Q: A tyrosine on a loop of the target, an ArsR/SmtB family transcription factor from Ktedonobacter, sits among side chains from all three CDRs of a nanobody. The target sequence is: VPSAYVWPRLHIIFEEDMLVALVYSIQQFQEEGSAPVPPERLLKLLRAAGDMTRLQILQLLSQRPRSTREIAGILNLTEAGISKHLKLLQDAGFVCPERSSYYVLYQSQREPLAEITRGLERLF

The starting nanobody is: QVQLVESGGGLVQAGGSLRLSCAASGFTSDDRLIWWYRQAPGKEREWVAAIASIDGSTWYADSVKGRFTISRDNAKNTVYLQMNSLKPEDTAVYYCNVVEYLGGGGTEEYWGQGTQVTVSA

Here is the predicted structure of the unmutated complex.
Amino acid sequence: VPSAYVWPRLHIIFEEDMLVALVYSIQQFQEEGSAPVPPERLLKLLRAAGDMTRLQILQLLSQRPRSTREIAGILNLTEAGISKHLKLLQDAGFVCPERSSYYVLYQSQREPLAEITRGLERLF
Amino acid sequence: QVQLVESGGGLVQAGGSLRLSCAASGFTSDDRLIWWYRQAPGKEREWVAAIASIDGSTWYADSVKGRFTISRDNAKNTVYLQMNSLKPEDTAVYYCNVVEYLGGGGTEEYWGQGTQVTVSA
């Protein structure tokens, strides 16, 4: 049974078929040659957010800034694994580190969510 | 056994000041982040400020930056939130929260009972 999750200011259906269908829809536009090619930026954002672990990380960071160690502990994953996920999110602009002499706390960024919404609305 | 006790809440007129205290004891690690949160009626709990026990680094939410100051007194195991230029929208129950970083790489999180702050127009 498909399920839907409402992300703040963004509606994403967290279901394997839905995410696959969105990616497939973009590819269908290219293959048919009848619609504009989706922006590379939109695809980059969707790929970065299209992972269960990375969505869990974004959920945790929406509550407050958190360190890599805190995220790893909550999700029961290694710090190295979380660090790799955070790099992917940071490269796409979903998170931003705030450094101190001892801690690095990551904060979520809202602009990529707005970009996804606008980009998807343009396609439909 | 970990204990967090908030105090210093009360009623104050807009433009006024209050200082909240969070007395903390029973931790096994010195590596802790101490957070102040607040929850207004009908709203979700939101973080306000944080301070690191090890190096004194501080973080502030945009809504309070420049008005609130978090500080610590390690000798008393107490963290303070100085709230200046208070506005009616600062009215909430204020909670102390501690994230303790354990030596094995894990974390523990603890909450206080909360203290009411009411800012009248």

What does the site look like?

A: That tyrosine is target Y103, ending a loop that runs from S100. Nearby are target strand residues E98 and L105, loop residues R64 and P65, and helix residues R69 and E70. Numbering is sequential along each chain, with no antibody scheme. All structures and binding outcomes here are computed predictions, not measurements.

Q: Binder V99, in CDR3, rests against target E70. What does V99T do?

A: It is predicted to be neutral. T99 hydrogen-bonds to target R64 and binder Y101 to target E70, but binder Y37 stops packing against R64. The gains and losses may cancel.

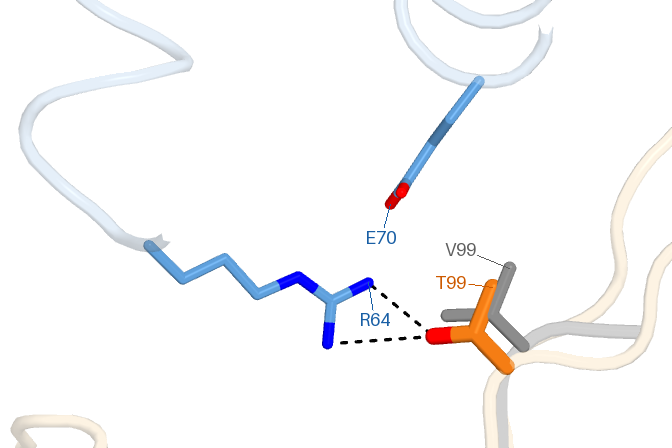
V99T, with the old side chain gray, the new one orange, and target R64 and E70 blue. Here and below, any dashes link polar atoms that lie close in one sampled model; the discussion ignores those that don't recur across predictions.

Q: What about I54P, where the CDR2 isoleucine lies against target Y102?

A: No real change is predicted. Proline touches target Y102 and Y103, and the backbone of binder R32 gains a hydrogen bond to Y103. The loop apparently tolerates a rigid residue here.

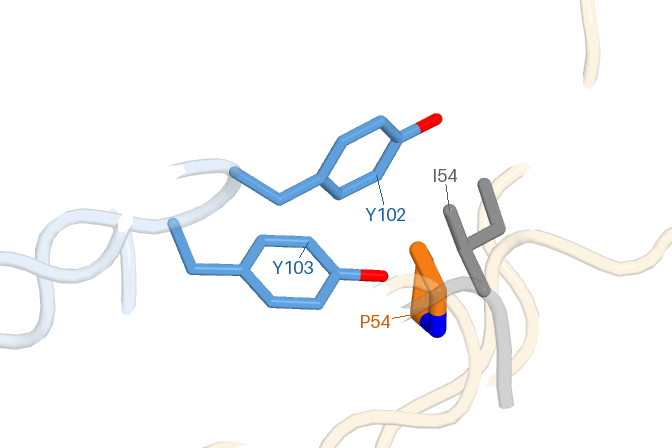
I54P beside target Y102 and Y103.

Q: Binder L102, in CDR3, only grazes target R69. How does L102N fare?

A: The prediction is neutral. Asparagine grazes R69 too, so the position seems peripheral.

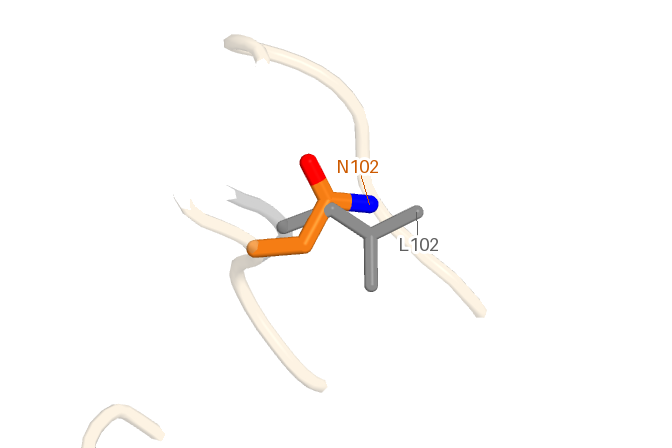
L102N, with no target residue near enough to draw.

Q: And L102D, putting an acid near that arginine?

A: This also comes out neutral. Aspartate makes no lasting target contact, so a nearby opposite charge does not guarantee a salt bridge. The starting design remains the reference.

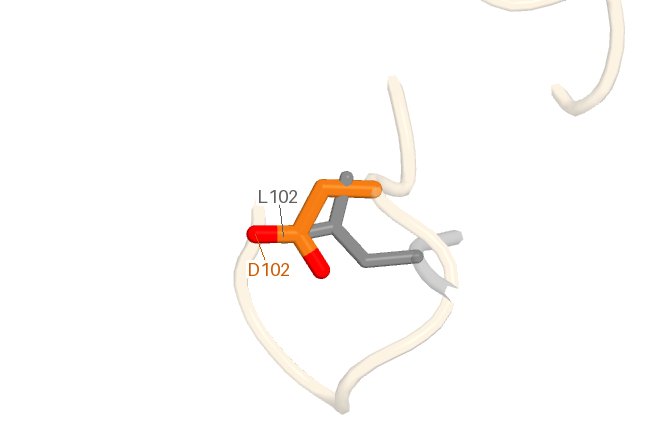
L102D, with no target residue in range.

Q: Binder I34, in CDR1, has no consistent contact with the target. What happens with I34T?

A: It is predicted to be beneficial, and this design becomes the reference. Threonine has no consistent contact either, so the interface does not explain the gain. An effect on neighbouring binder L33 and W35 is one possibility.

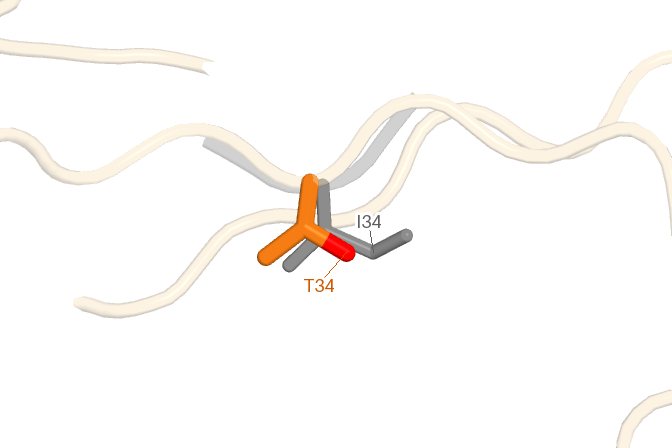
I34T, with no target residue close enough to show.

Q: Binder A52, in CDR2, sits against target Y103. What does A52I do?

A: The predicted effect is strongly deleterious. Isoleucine still meets Y103, but binder L33 loses that ring, binder W35 loses target L105, and binder S57 loses its hydrogen bond to target S100. The extra bulk probably wedges the surfaces apart.

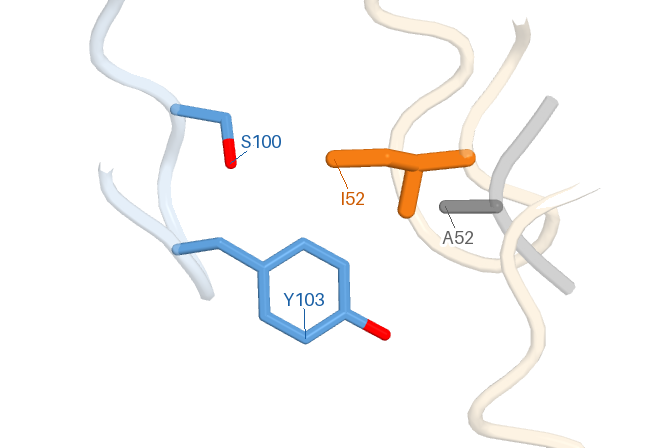
A52I beside target S100 and Y103.

Q: Binder Y101, in CDR3, hydrogen-bonds to target S67 and lies against S67, R69 and Y103. What about Y101T?

A: That substitution is predicted to be deleterious. Threonine keeps no steady hold on the target, and binder V99 loses target E70. A short side chain probably cannot span the gap that the ring fills.

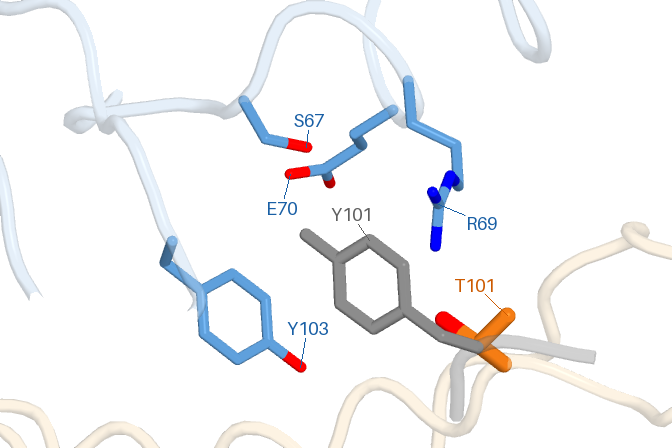
Y101T with target S67, R69, E70 and Y103.

Q: Binder S57, in CDR2, hydrogen-bonds to target S100. How does S57G turn out?

A: It is predicted to be beneficial and joins I34T in the reference. Glycine only brushes S100, but binder D55 gains hydrogen bonds to target S100 and the S101 backbone, and the binder R32 backbone bonds to target Y103. Although some packing is lost elsewhere, removing the side chain may let CDR2 settle against the target loop.

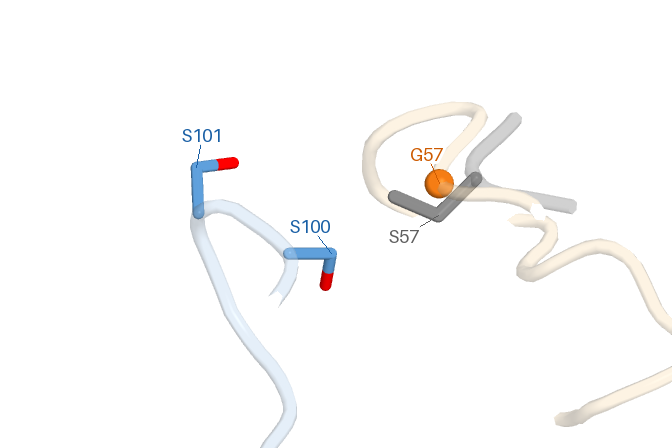
S57G beside target S100 and S101.

Q: With that backbone bond to target Y103 in place, what does R32Y do in CDR1?

A: The design is predicted to match the reference. Y32 loses the bond and scarcely reaches Y103, while binder D31, I54 and D55 gain packing against that ring, perhaps in compensation.

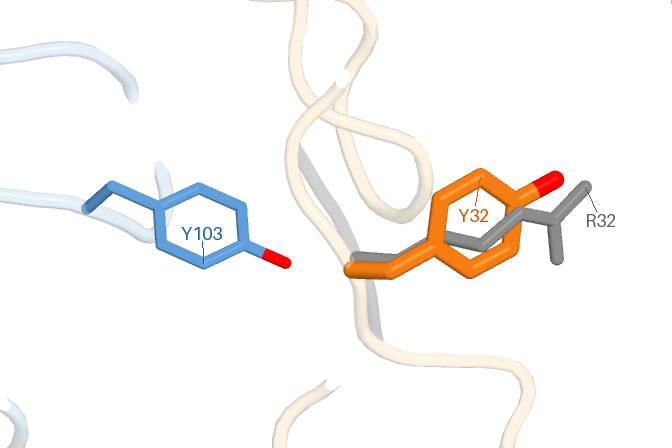
R32Y beside target Y103.

Q: Binder V99 now just brushes target R64. How does V99T fare in this setting?

A: Again the prediction is neutral, and valine stays. T99 hydrogen-bonds to R64 and binder W47 reaches target Q107, but binder W35 loses target L105, which looks like another even trade.

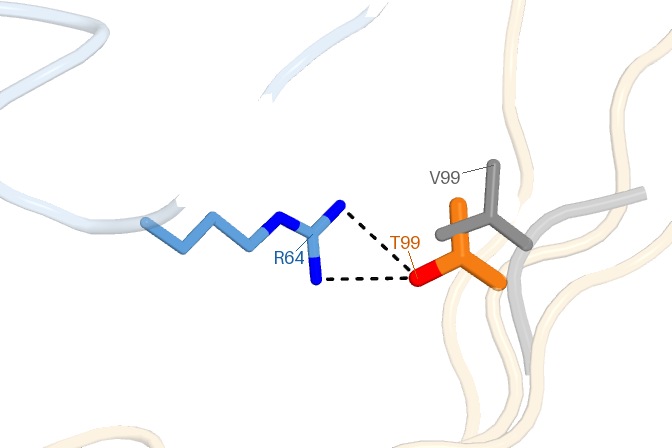
V99T beside target R64.

Q: Binder W35, in CDR1, covers target R64, P65 and L105. What about W35Q?

A: It is predicted to be strongly deleterious. Glutamine keeps only R64, and gains elsewhere, including a salt bridge from binder K65 to target E98, do not make up for it. The broad indole probably suits the nonpolar proline and leucine far better than an amide does.

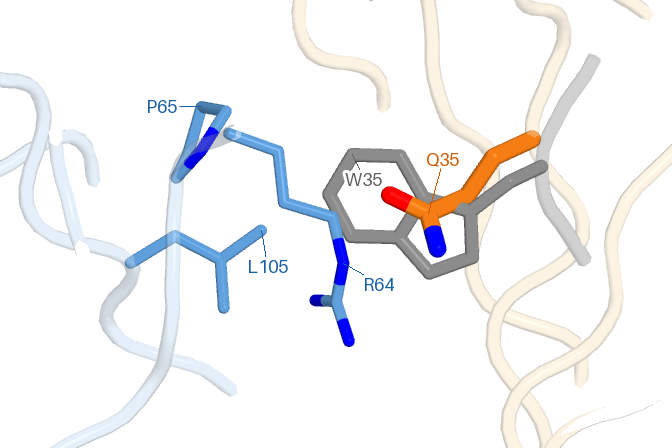
W35Q with target R64, P65 and L105.

Q: Binder S53, in CDR2, has no stable target contact, and binder E109, in CDR3, now only skims target R64. What comes of S53Y+E109D?

A: Together they are predicted to be beneficial, and both enter the reference. Neither new residue touches the target consistently. Binder W47 gains target Q107, while contacts such as the bond from binder Y37 to target R64 disappear. These shifts do not explain the gain, and neither substitution can be credited alone.

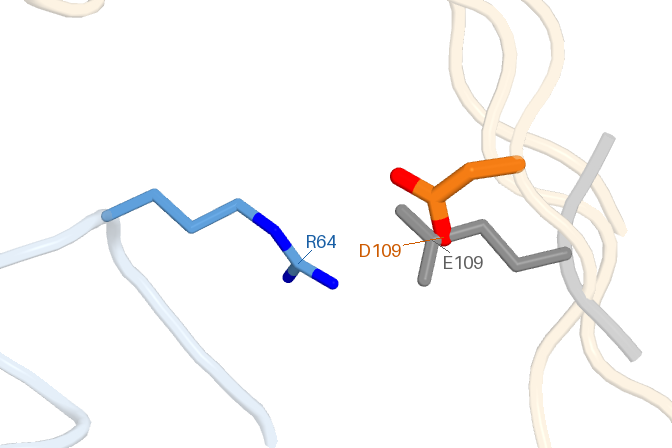
E109D near target R64.

Q: Binder G57 lightly touches target S100. What does G57K do?

A: A strongly deleterious effect is predicted. Lysine lies against target E98 and S100 and forms a salt bridge with E98. However, binder W59 loses S100 and its bond to the E98 backbone, and binder D55 stops packing against target Y102. The long side chain seems to displace better contacts, consistent with glycine outperforming serine.

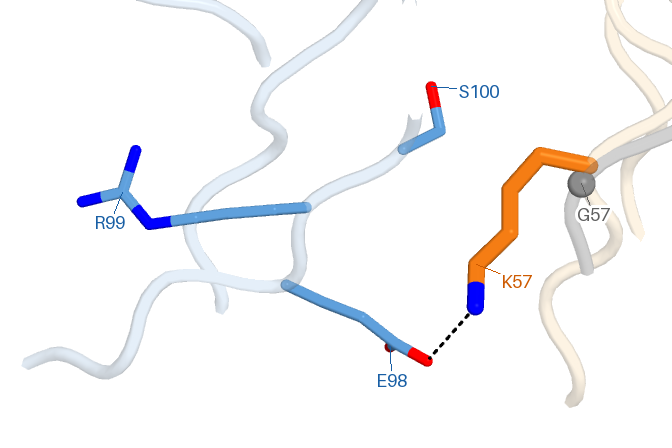
G57K with target E98, R99 and S100.

Q: Binder I54 still leans on target Y102. How about I54L?

A: That is predicted to be neutral, so isoleucine stays. Leucine meets Y102 as well. Together with the proline design, this suggests that several nonpolar shapes serve here.

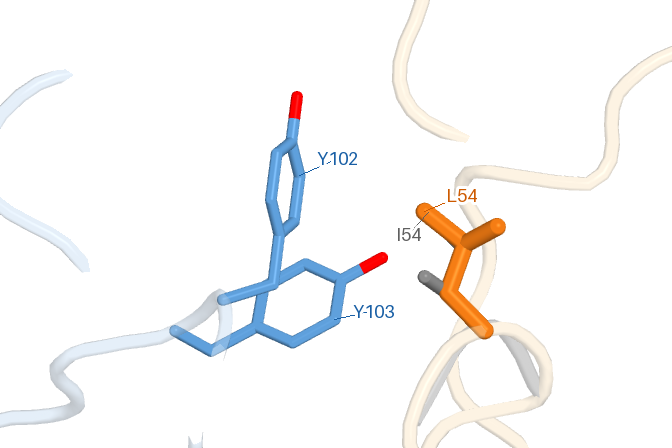
I54L beside target Y102 and Y103.

Q: Binder D55 hydrogen-bonds to target S100, S101 and the backbone of S101 and Y102, and rests on Y102. Binder G104, in CDR3, grazes target G73. What happens with D55S+G104E?

A: The pair is predicted to be strongly deleterious. No reliable binding arrangement emerges, so new contacts cannot be read. Losing the aspartate's hydrogen bonds is a plausible cause, though G104E may contribute.

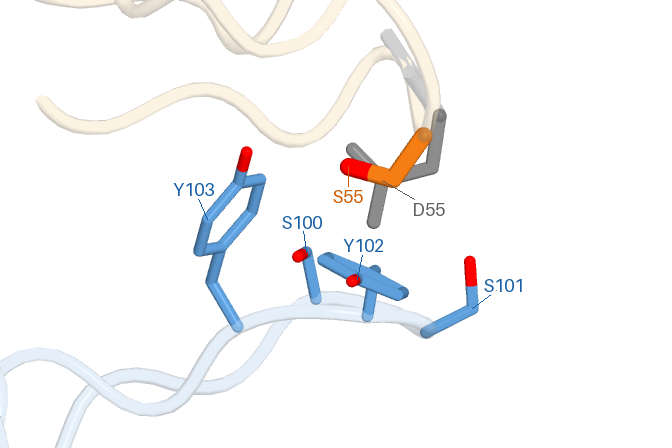
D55S overlaid on the reference pose, with target S100, S101, Y102 and Y103.

Q: And A52L+D55W, changing both the alanine against target Y103 and that same aspartate?

A: This too is strongly deleterious in the prediction, with no dependable model of the complex. Leucine may crowd Y103, and tryptophan cannot accept hydrogen bonds as a carboxylate does, but their effects cannot be separated.

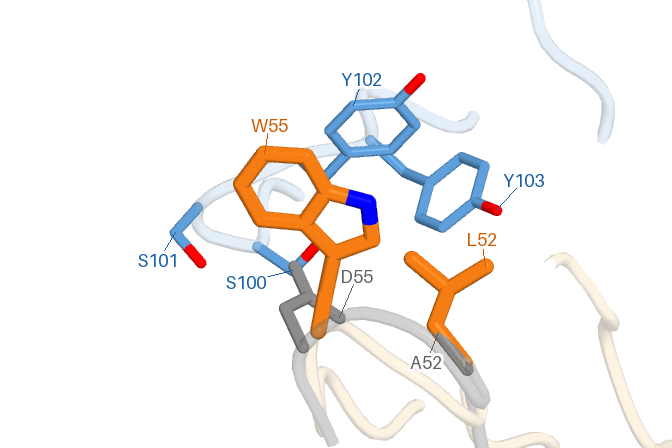
A52L+D55W overlaid on the reference pose, with target S100, S101, Y102 and Y103.

Q: What does D55T do alone, at that contact with the target loop?

A: It is predicted to be strongly deleterious, and the nanobody's placement becomes uncertain. This isolates position 55, where a hydroxyl apparently cannot replace a carboxylate that gathers the loop's side-chain and backbone donors.

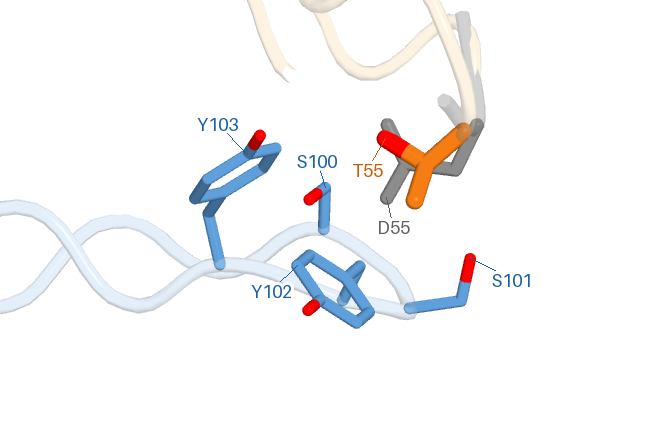
D55T overlaid on the reference pose, with target S100, S101, Y102 and Y103.

Q: Binder W59, in CDR2, lies across target E98, S100, Y103 and L105 and bonds to the E98 backbone, while binder V99 skims target R64. What about W59R+V99E?

A: The predicted result is strongly deleterious, with no trustworthy bound arrangement. Arginine probably cannot reproduce the indole's broad packing, although the new charge at binder position 99 could also be responsible.

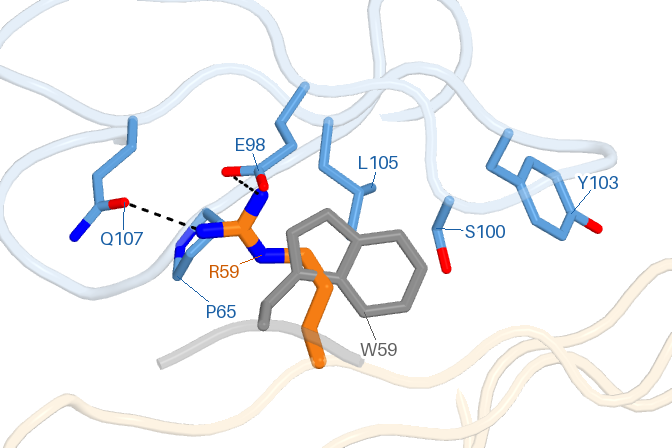
W59R with target P65, E98, S100, Y103, L105 and Q107.

Q: Which design is best overall?

A: The one carrying I34T+S53Y+S57G+E109D, which is predicted to be far better than the start and has a confidently modelled interface. Its sequence is: QVQLVESGGGLVQAGGSLRLSCAASGFTSDDRLTWWYRQAPGKEREWVAAIAYIDGGTWYADSVKGRFTISRDNAKNTVYLQMNSLKPEDTAVYYCNVVEYLGGGGTEDYWGQGTQVTVSA

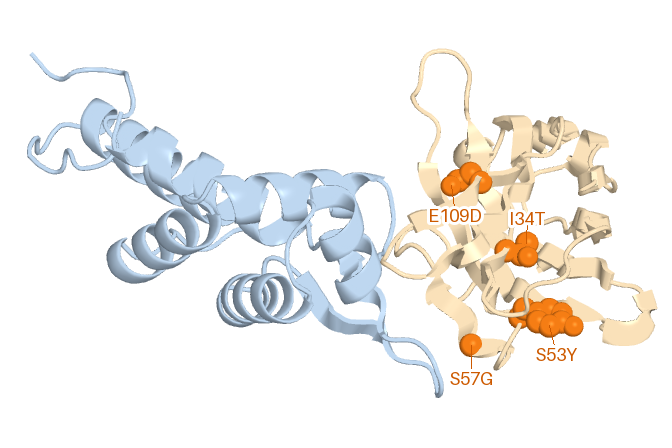
The final complex, with the target pale blue, the binder pale orange, and side chains that differ from the start as orange spheres.

Q: What does this target want from a binder?

A: The predictions favor an aspartate at binder position 55 to hydrogen-bond with the target loop from S100 to Y102. They favor broad aromatic surfaces too, with binder W35 and W47 over target R64 and P65, binder W59 across target E98 and L105, and binder Y101 against target Y103. Binder D31 and L33 also meet Y103, although, like W47, they are never varied.

Small residues appear to permit this fit, namely alanine at binder position 52 and glycine at 57, while 54 accepts several nonpolar shapes. I34T and the pair S53Y+E109D are favored without steady target contacts of their own. The predictions argue against adding bulk at 52 or 57, replacing D55, shrinking the contacting aromatics, or gaining a salt bridge at the cost of existing packing.